A binder for the antitoxin Xre/MbcA/ParS-like toxin-binding domain-containing protein from Micrococcaceae faces a mixed surface. Helices present leucines and aromatic rings that favor burial away from water, while a proline-rich N-terminal stretch exposes polar backbone groups that need partners if they are covered. The chemical problem is to satisfy both at once.

Target: MPTEPYRSPIPPQLWDAIRDEFGLPALGQVRDRLEAGSPYPEPVLRQLVRVFIDEGTFCPGFQFLPDMSLNPVVVDLFHRAVELKIPHNYFALWMVTPCHVLDGARPVNRCQEKHGPALLAAMESTVARAVA

Starting nanobody: EVQLVESGGGLVRAGGSLRLSCAASLRSPGIIILIMGWFRQDPGKEREFVAAITSINGSTSYPDSVKGRFTISKDNARNAVYLQMNNLKPEDTAVYYCAVLVLDFAREEFYDYWGQGTQVTVSS

The two are predicted to dock like this:
């Protein structure tokens, strides 16, 4: 194993885990579904969490509610992540990984409106020391 | 920064069992553990993969040489990973290393961290 920073692509096992639990549809599939179900897909498309794997763009399934609308807690988190310049792929990995600040819970399992402020604080705590 | 401490190695007769433990100490909330695993190494040879477990969903991976005999598990609350080794054979003799793949948000990079290793010796 290398003793330097990992320079290879993110291990496919991590994307496989997201695909297995949440789904990982291609952006084109998501766009087609949104356009079929709404006359106004552009605001939703603009807010999508996207991950970039090789030459493809995919949308992690954890951001969708059962009716295929976006979870507003995830939308707010991602909007803040973009402001903080967190890479899209890293945001997705943070969402699905146990977080010490959340007592070992994964952020994806705390995406209810009442937990929104705590999730924002946890994400900012994760990156704040990098900026300072 | 991640510090890894292995324990549980030792001398055991063929057919016996050992349980290795590895505890990770995280010095920063900006480090998340993505994969934890075990490798082993004979003197003069390259390290050999033994077992891995993902933090996301706990999925595990093993080479054929240990499948069915070795089991990896984790304790997220303690940032610990365990390797249960059953039906040990002399060819399992090696130094066993704990390893983790992390994402360090402060550096925006992925890093491998390794333990110092623990000796496992299986006698006939």
């Amino acid at each position: 194993m290398p003793t330097e920073p990992y320079r290879s692509p993110i291990p496919p096992q991590l994307w496989d885990a997201i695909r297995d639990e949440f789904g990982l549809p291609a952006l084109g599939q998501v766009r087609d579904r949104l356009e079929a179900g709404s006359p106004y897909p552009e605001p939703v498309l603009r807010q999508l969490v996207r991950v970039f794997i090789d030459e493809g763009t995919f949308c992690p399934g954890f951001q969708f509610l059962p009716d295929m609308s976006l979870n507003p807690v995830v939308v707010d988190l991602f909007h803040r992540a973009v402001e903080l310049k967190i890479p899209h792929n890293y945001f997705a990995l943070w969402m699905v990984t146990p977080c010490h600040v959340l007592d070992g819970a994964r952020p994806v399992n705390r995406c209810q409106e009442k937990h929104g402020p705590a999730l924002l604080a946890a994400m900012e705590s994760t990156v704040a020391r990098a900026v300072a | 920064e991640v510090q890894l401490v292995e324990s549980g190695g030792g001398l055991v007769r063929a057919g016996g069992s050992l349980r290795l433990s590895c505890a990770a100490s995280l010095r920063s909330p900006g480090i998340i553990i993505l994969i934890m695993g075990w490798f082993r190494q004979d003197p003069g040879k390259e390290r050999e993969f033994v077992a891995a477990i993902t933090s996301i969903n706990g999925s595990t991976s093993y080479p054929d040489s240990v499948k069915g005999r070795f089991t990896i598990s984790k304790d997220n609350a303690r940032n610990a990973v365990y390797l249960q080794m059953n039906n040990l054979k002399p060819e399992d003799t090696a130094v066993y290393y704990c390893a983790v793949l992390v994402l360090d948000f402060a550096r925006e990079e992925f890093y491998d961290y390794w333990g110092q290793g623990t000796q496992v010796t299986v006698s006939s």

All structures and outcomes here are computed predictions, assessed at the interface, and none is measured. Numbering is sequential along each chain, without an antibody scheme. Mutations are always in the nanobody, and each variant is compared with the baseline, the best design so far.

## Variant 1

With p.Ser61Phe + p.Glu108Phe, predicted affinity decreases sharply, and no reliable complex emerges. In the baseline, CDR2's Ser61 has no stable target contact, while the backbone of CDR3's Glu108 hydrogen-bonds to target Tyr90. Two bulky rings arrive together, so neither can be singled out.

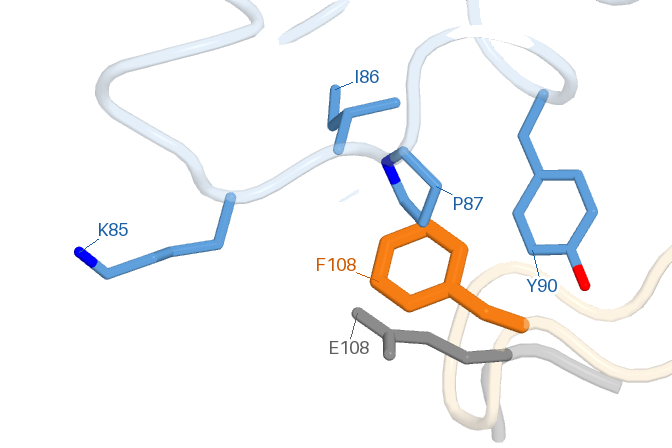
Close-up of p.Glu108Phe with target Lys85, Ile86, Pro87 and Tyr90; old side chain gray, new orange, target residues blue. Here and below, any dashes link polar atoms that lie close in one sampled model; only those that persist from model to model count as bonds in the text.

## Variant 2

The mutation p.Leu103Val brings a large decrease in predicted affinity and leaves the binding mode uncertain. Leu103, in CDR3, rests against target Tyr90. Valine is also hydrophobic but shorter, and may not reach the ring.

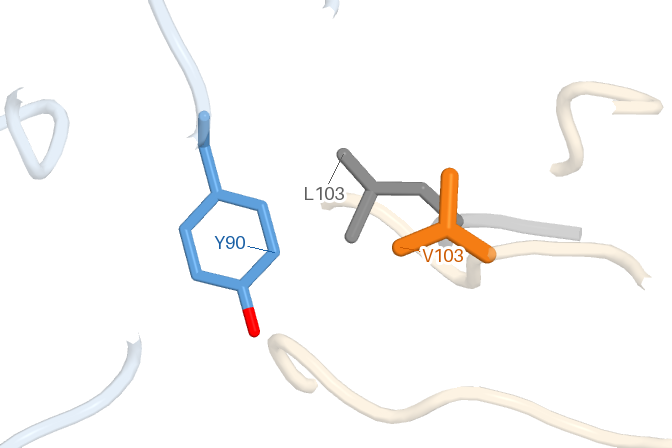
Position 103, p.Leu103Val, beside target Tyr90.

## Variant 3

Predicted affinity decreases for p.Ile32Asn + p.Glu108Phe. Phe108 keeps the backbone bond and adds packing on target Ile86, Pro87 and Tyr90. In CDR1, Asn32 touches target Thr97 as isoleucine did, but Leu101 loses target Tyr6. Partly burying a polar amide could be costly, though the pair does not isolate that effect.

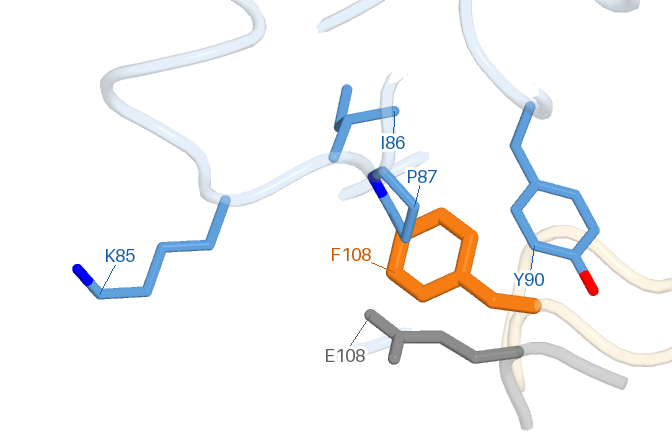
The p.Glu108Phe mutation with target Ile86, Pro87 and Tyr90.

## Variant 4

For p.Ile32Asn + p.Thr54Ser, predicted affinity decreases steeply, with no trustworthy pose. The baseline's Ile32 meets target Thr97, and Thr54 in CDR2 only grazes target Gln13. Both mutations remove nonpolar surface, a plausible shared cause.

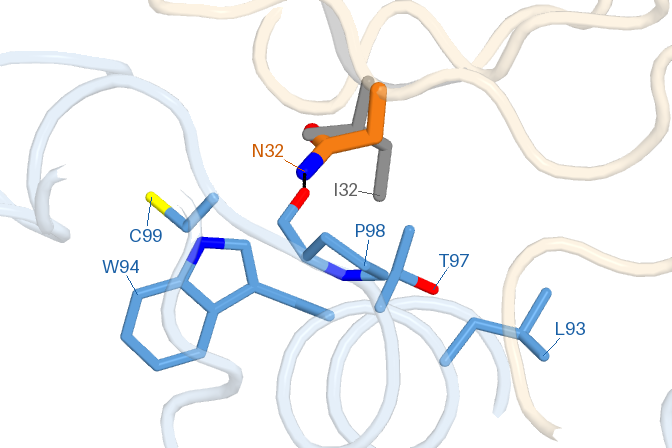
View of p.Ile32Asn near target Leu93, Trp94 and Thr97.

## Variant 5

Combining p.Gly30Thr + p.Phe105Val greatly decreases predicted affinity, and the placement becomes doubtful. CDR3's Phe105 lies against target Tyr90, Trp94, Thr126 and Val127, a patch that valine probably cannot fill. Threonine may also crowd CDR1, where Gly30 skims target Thr126.

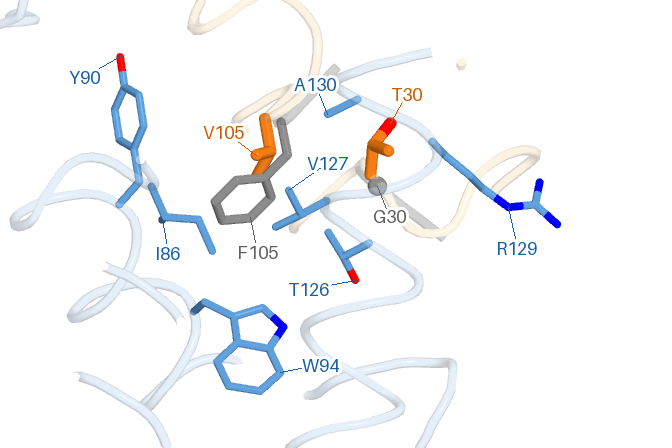
Both p.Gly30Thr and p.Phe105Val, with target Tyr90, Trp94, Thr126 and Val127.

## Variant 6

The pair p.Leu34Phe + p.Asp112Ile decreases predicted affinity. In CDR1, Phe34 retains leucine's contacts with target Leu14 and Leu93 and adds Thr97. In CDR3, Asp112 hardly meets target Tyr6, whereas Ile112 packs against it and bonds through its backbone to target Thr3 and Glu4. Ala106 loses target Ala130, but the contacts do not clearly explain the result.

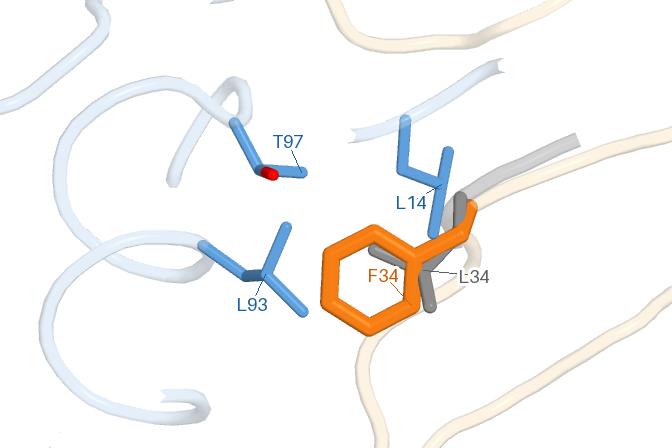
Position 34, p.Leu34Phe, with target Leu14, Leu93 and Thr97.

## Variant 7

With p.Leu101Gly + p.Asp112Tyr, predicted affinity increases, and this becomes the baseline. Glycine gives up the contacts of CDR3's Leu101 with target Tyr6 and Pro11. Tyr112 packs on target Ser8 and takes over the backbone pairing with Tyr6 from Phe110, which now pairs with Ser8. Removing leucine may make room for this shift, although neither mutation is tested alone.

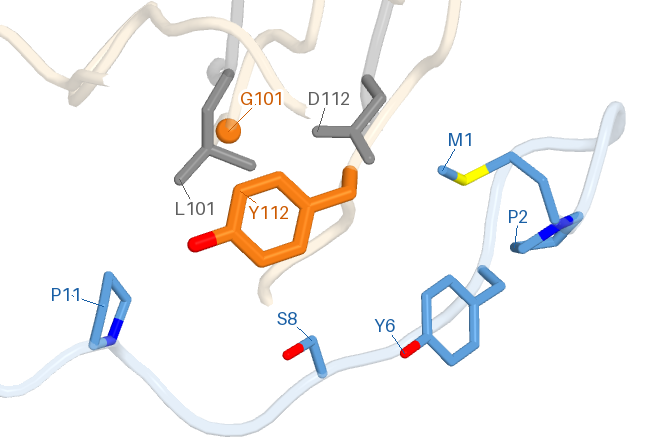
The mutations p.Leu101Gly and p.Asp112Tyr near target Tyr6, Ser8 and Pro11.

## Variant 8

Alone, p.Leu34Phe causes a large decrease in predicted affinity. The ring adds target Tyr90 to leucine's partners, Leu14, Leu93 and Thr97, but Glu108 loses its backbone bond to Tyr90 and Ala106 leaves target Ala130. Both Phe34 variants fare worse, suggesting that extra bulk here displaces neighboring contacts.

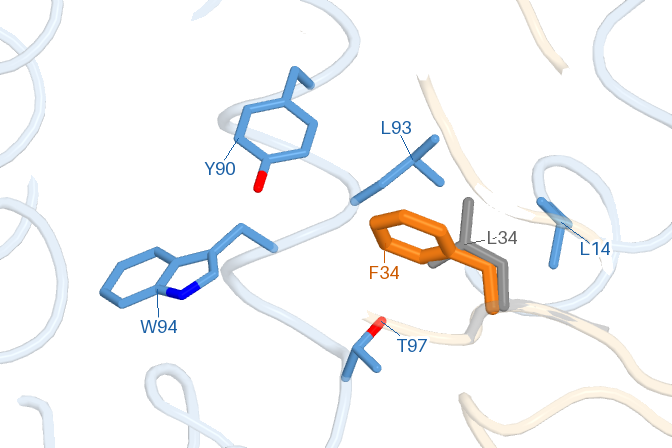
View of p.Leu34Phe among target Leu14, Tyr90, Leu93 and Thr97.

## Variant 9

Predicted affinity decreases markedly with p.Phe110Gln, and the model finds no convincing pose. Besides its backbone bonds, CDR3's Phe110 covers target Ser8, Ile10 and Pro11. A flexible, polar glutamine probably suits this largely nonpolar surface poorly.

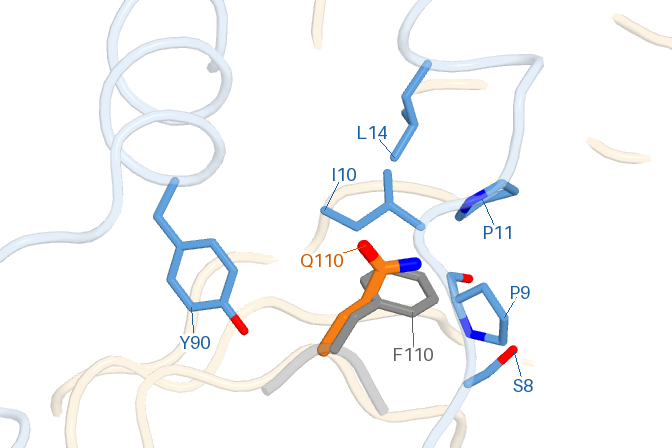
The p.Phe110Gln variant laid onto the earlier pose, with target Ser8, Ile10 and Pro11.

## Variant 10

On its own, p.Glu108Phe increases predicted affinity and is carried forward. The backbone bond to target Tyr90 persists, and the ring packs on target Ile86, Pro87 and Tyr90, plausibly shielding them from water. The decreases in variants 1 and 3 may therefore reflect the accompanying mutations or the earlier baseline.

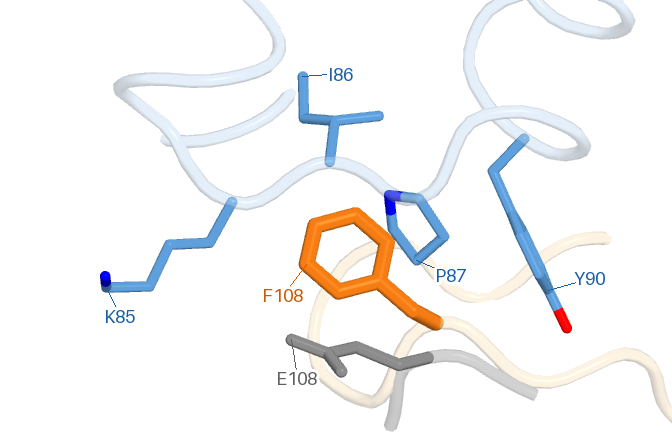
Position 108, p.Glu108Phe, beside target Ile86, Pro87 and Tyr90.

## Variant 11

After p.Ile56Met, predicted affinity is essentially unchanged, so the baseline stands. CDR2's Ile56 contacts target Leu14, Ala17 and Val96. The longer methionine trades Leu14 for Ile18 and Phe22 and keeps the backbone bond to target Arg106, apparently an even exchange of hydrophobic contacts.

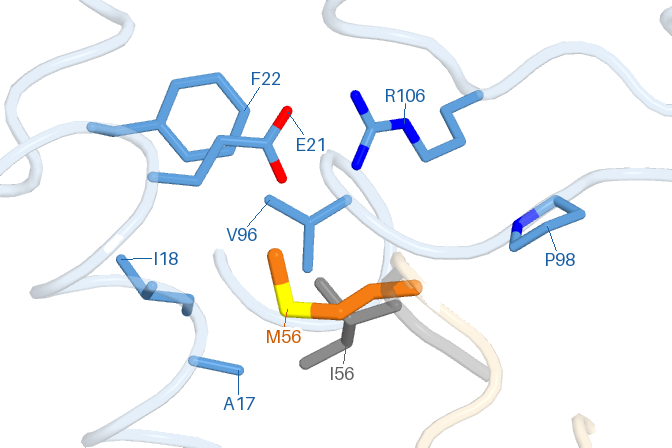
Close-up of p.Ile56Met with target Ala17, Ile18, Phe22, Val96 and Arg106.

## Variant 12

Together, p.Gly30Ala + p.Phe110Pro decrease predicted affinity. Ala30 settles against target Ala130, which glycine only brushed. Pro110 keeps the backbone pairing with target Ser8 and touches Ile10 and Tyr90, but no longer packs on Ser8 or Pro11. That lost coverage may matter, though alanine could contribute.

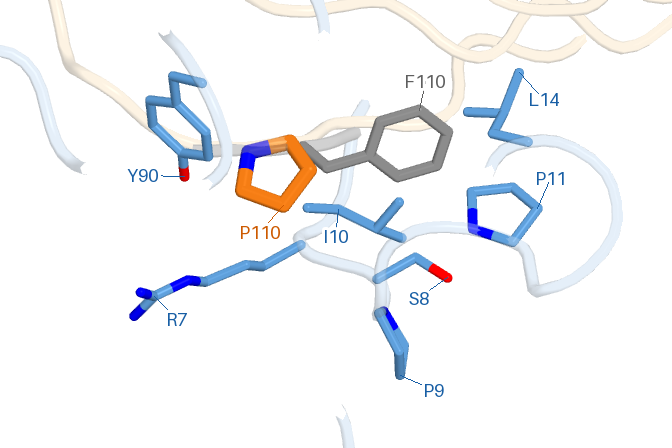
The p.Phe110Pro mutation with target Ser8, Ile10, Pro11 and Tyr90.

## Variant 13

Predicted affinity holds about level with p.Ser55Trp + p.Tyr113Phe, and neither is kept. In CDR2, Trp55 leans on target Pro98, which serine scarcely reached. CDR3's Phe113 meets target Pro5 just as tyrosine did, suggesting that the hydroxyl is dispensable.

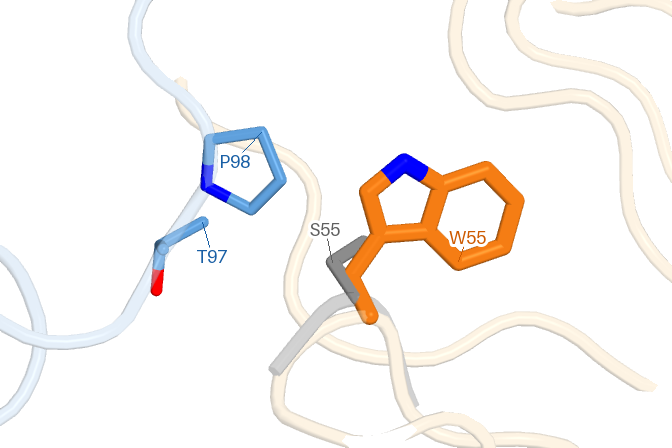
View of p.Ser55Trp beside target Thr97 and Pro98.

## Variant 14

Introducing p.Asn57Glu decreases predicted affinity. CDR2's Asn57 sits loosely near target Glu21 and Arg106. Glutamate forms a salt bridge with Arg106 but approaches the like charge of Glu21, and Ile56 loses its backbone bond to Arg106. These costs seem to outweigh the new ion pair.

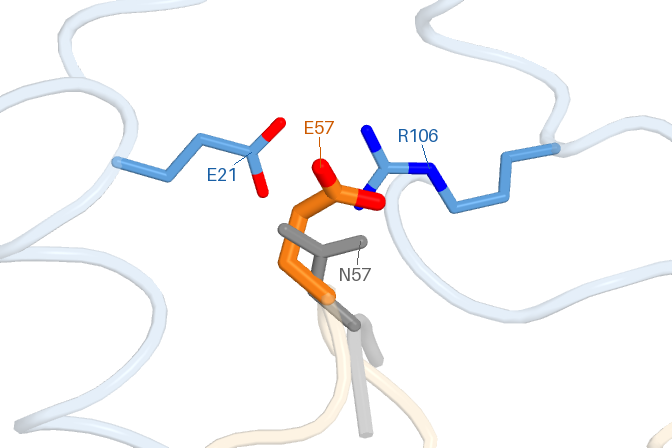
Position 57, p.Asn57Glu, with target Glu21 and Arg106.

## Variant 15

An increase in predicted affinity follows p.Thr54Ile + p.Phe108Glu, giving a new baseline. Ile54 meets target Leu14, as threonine does by now, but with a wholly nonpolar side chain. The restored Glu108 retains only target Pro87. Meanwhile CDR1 shifts: Gly30's backbone bonds to target Tyr90, and Ile32 leaves target Thr97 for Tyr90 and Leu93. Since Phe108 helped earlier, its value probably depends on context, and neither mutation can take sole credit.

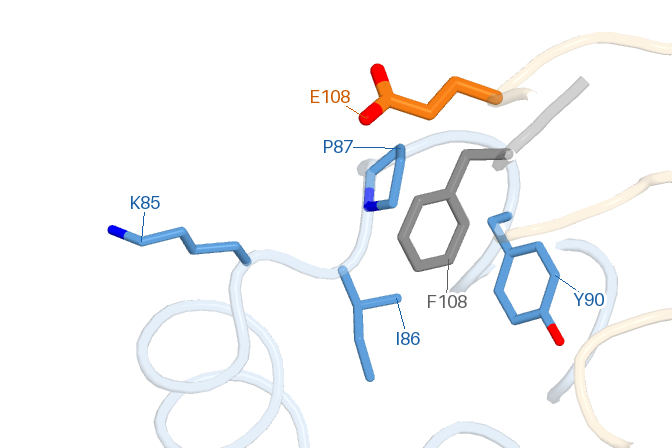
Close-up of p.Phe108Glu with target Ile86, Pro87 and Tyr90.

## Variant 16

With p.Ser55Pro + p.Phe110Leu, predicted affinity decreases substantially. Pro55 gains packing on target Pro98, while Ile56 loses target Ala17. Leu110 keeps the backbone pairing with target Ser8, but of phenylalanine's three packing partners only Pro11 remains. Nanobody Arg107 also nears the like-charged target Arg7. Reduced coverage fits the other results at 110, though proline may distort CDR2 too.

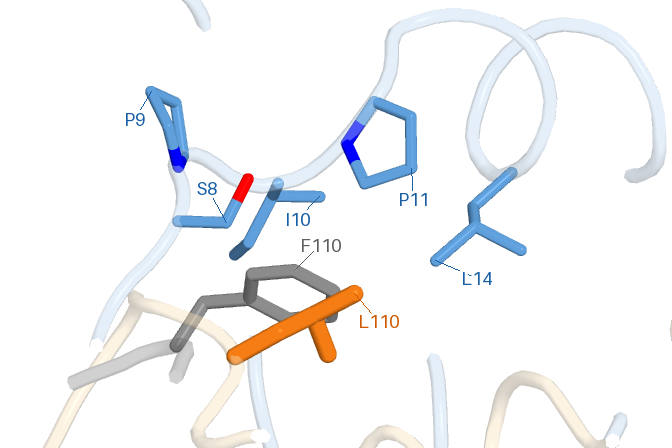
The p.Phe110Leu mutation with target Ser8, Ile10 and Pro11.

## What the predictions favor

The best design is variant 15, which differs from the start by p.Thr54Ile + p.Leu101Gly + p.Asp112Tyr. Its predicted affinity is far higher, and its interface is modelled with confidence.

Final nanobody: EVQLVESGGGLVRAGGSLRLSCAASLRSPGIIILIMGWFRQDPGKEREFVAAIISINGSTSYPDSVKGRFTISKDNARNAVYLQMNNLKPEDTAVYYCAVGVLDFAREEFYYYWGQGTQVTVSS

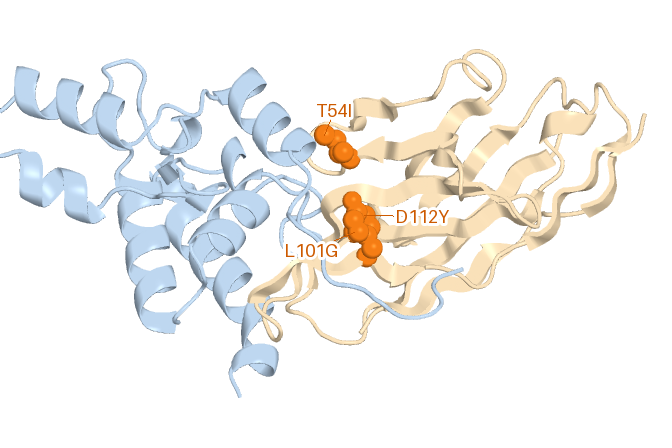
The whole final complex, target pale blue and binder pale orange, with side chains that differ from the start as orange spheres.

On the target's helices, the predictions favor well-fitted hydrophobic side chains. Nanobody Ile32, Leu103 and Phe105 gather around target Tyr90, while Leu34, Ile54 and Ile56 cover target Leu14. Methionine serves about equally at 56, and position 108 depends on its surroundings.

Along the target's N-terminal stretch, they favor backbone pairing combined with aromatic packing: nanobody Phe110 on target Ser8, Ile10 and Pro11, and Tyr112 on target Tyr6 and Ser8, accompanied by Gly101.

They argue against enlarging Leu34, shortening Leu103, replacing Phe110 with a polar or smaller residue, and placing a negative charge at 57 beside target Glu21. Evidence against a polar residue at 32 or a small one at 105 comes only from paired mutations. Throughout, an added contact appears useful only when it does not cost better ones nearby.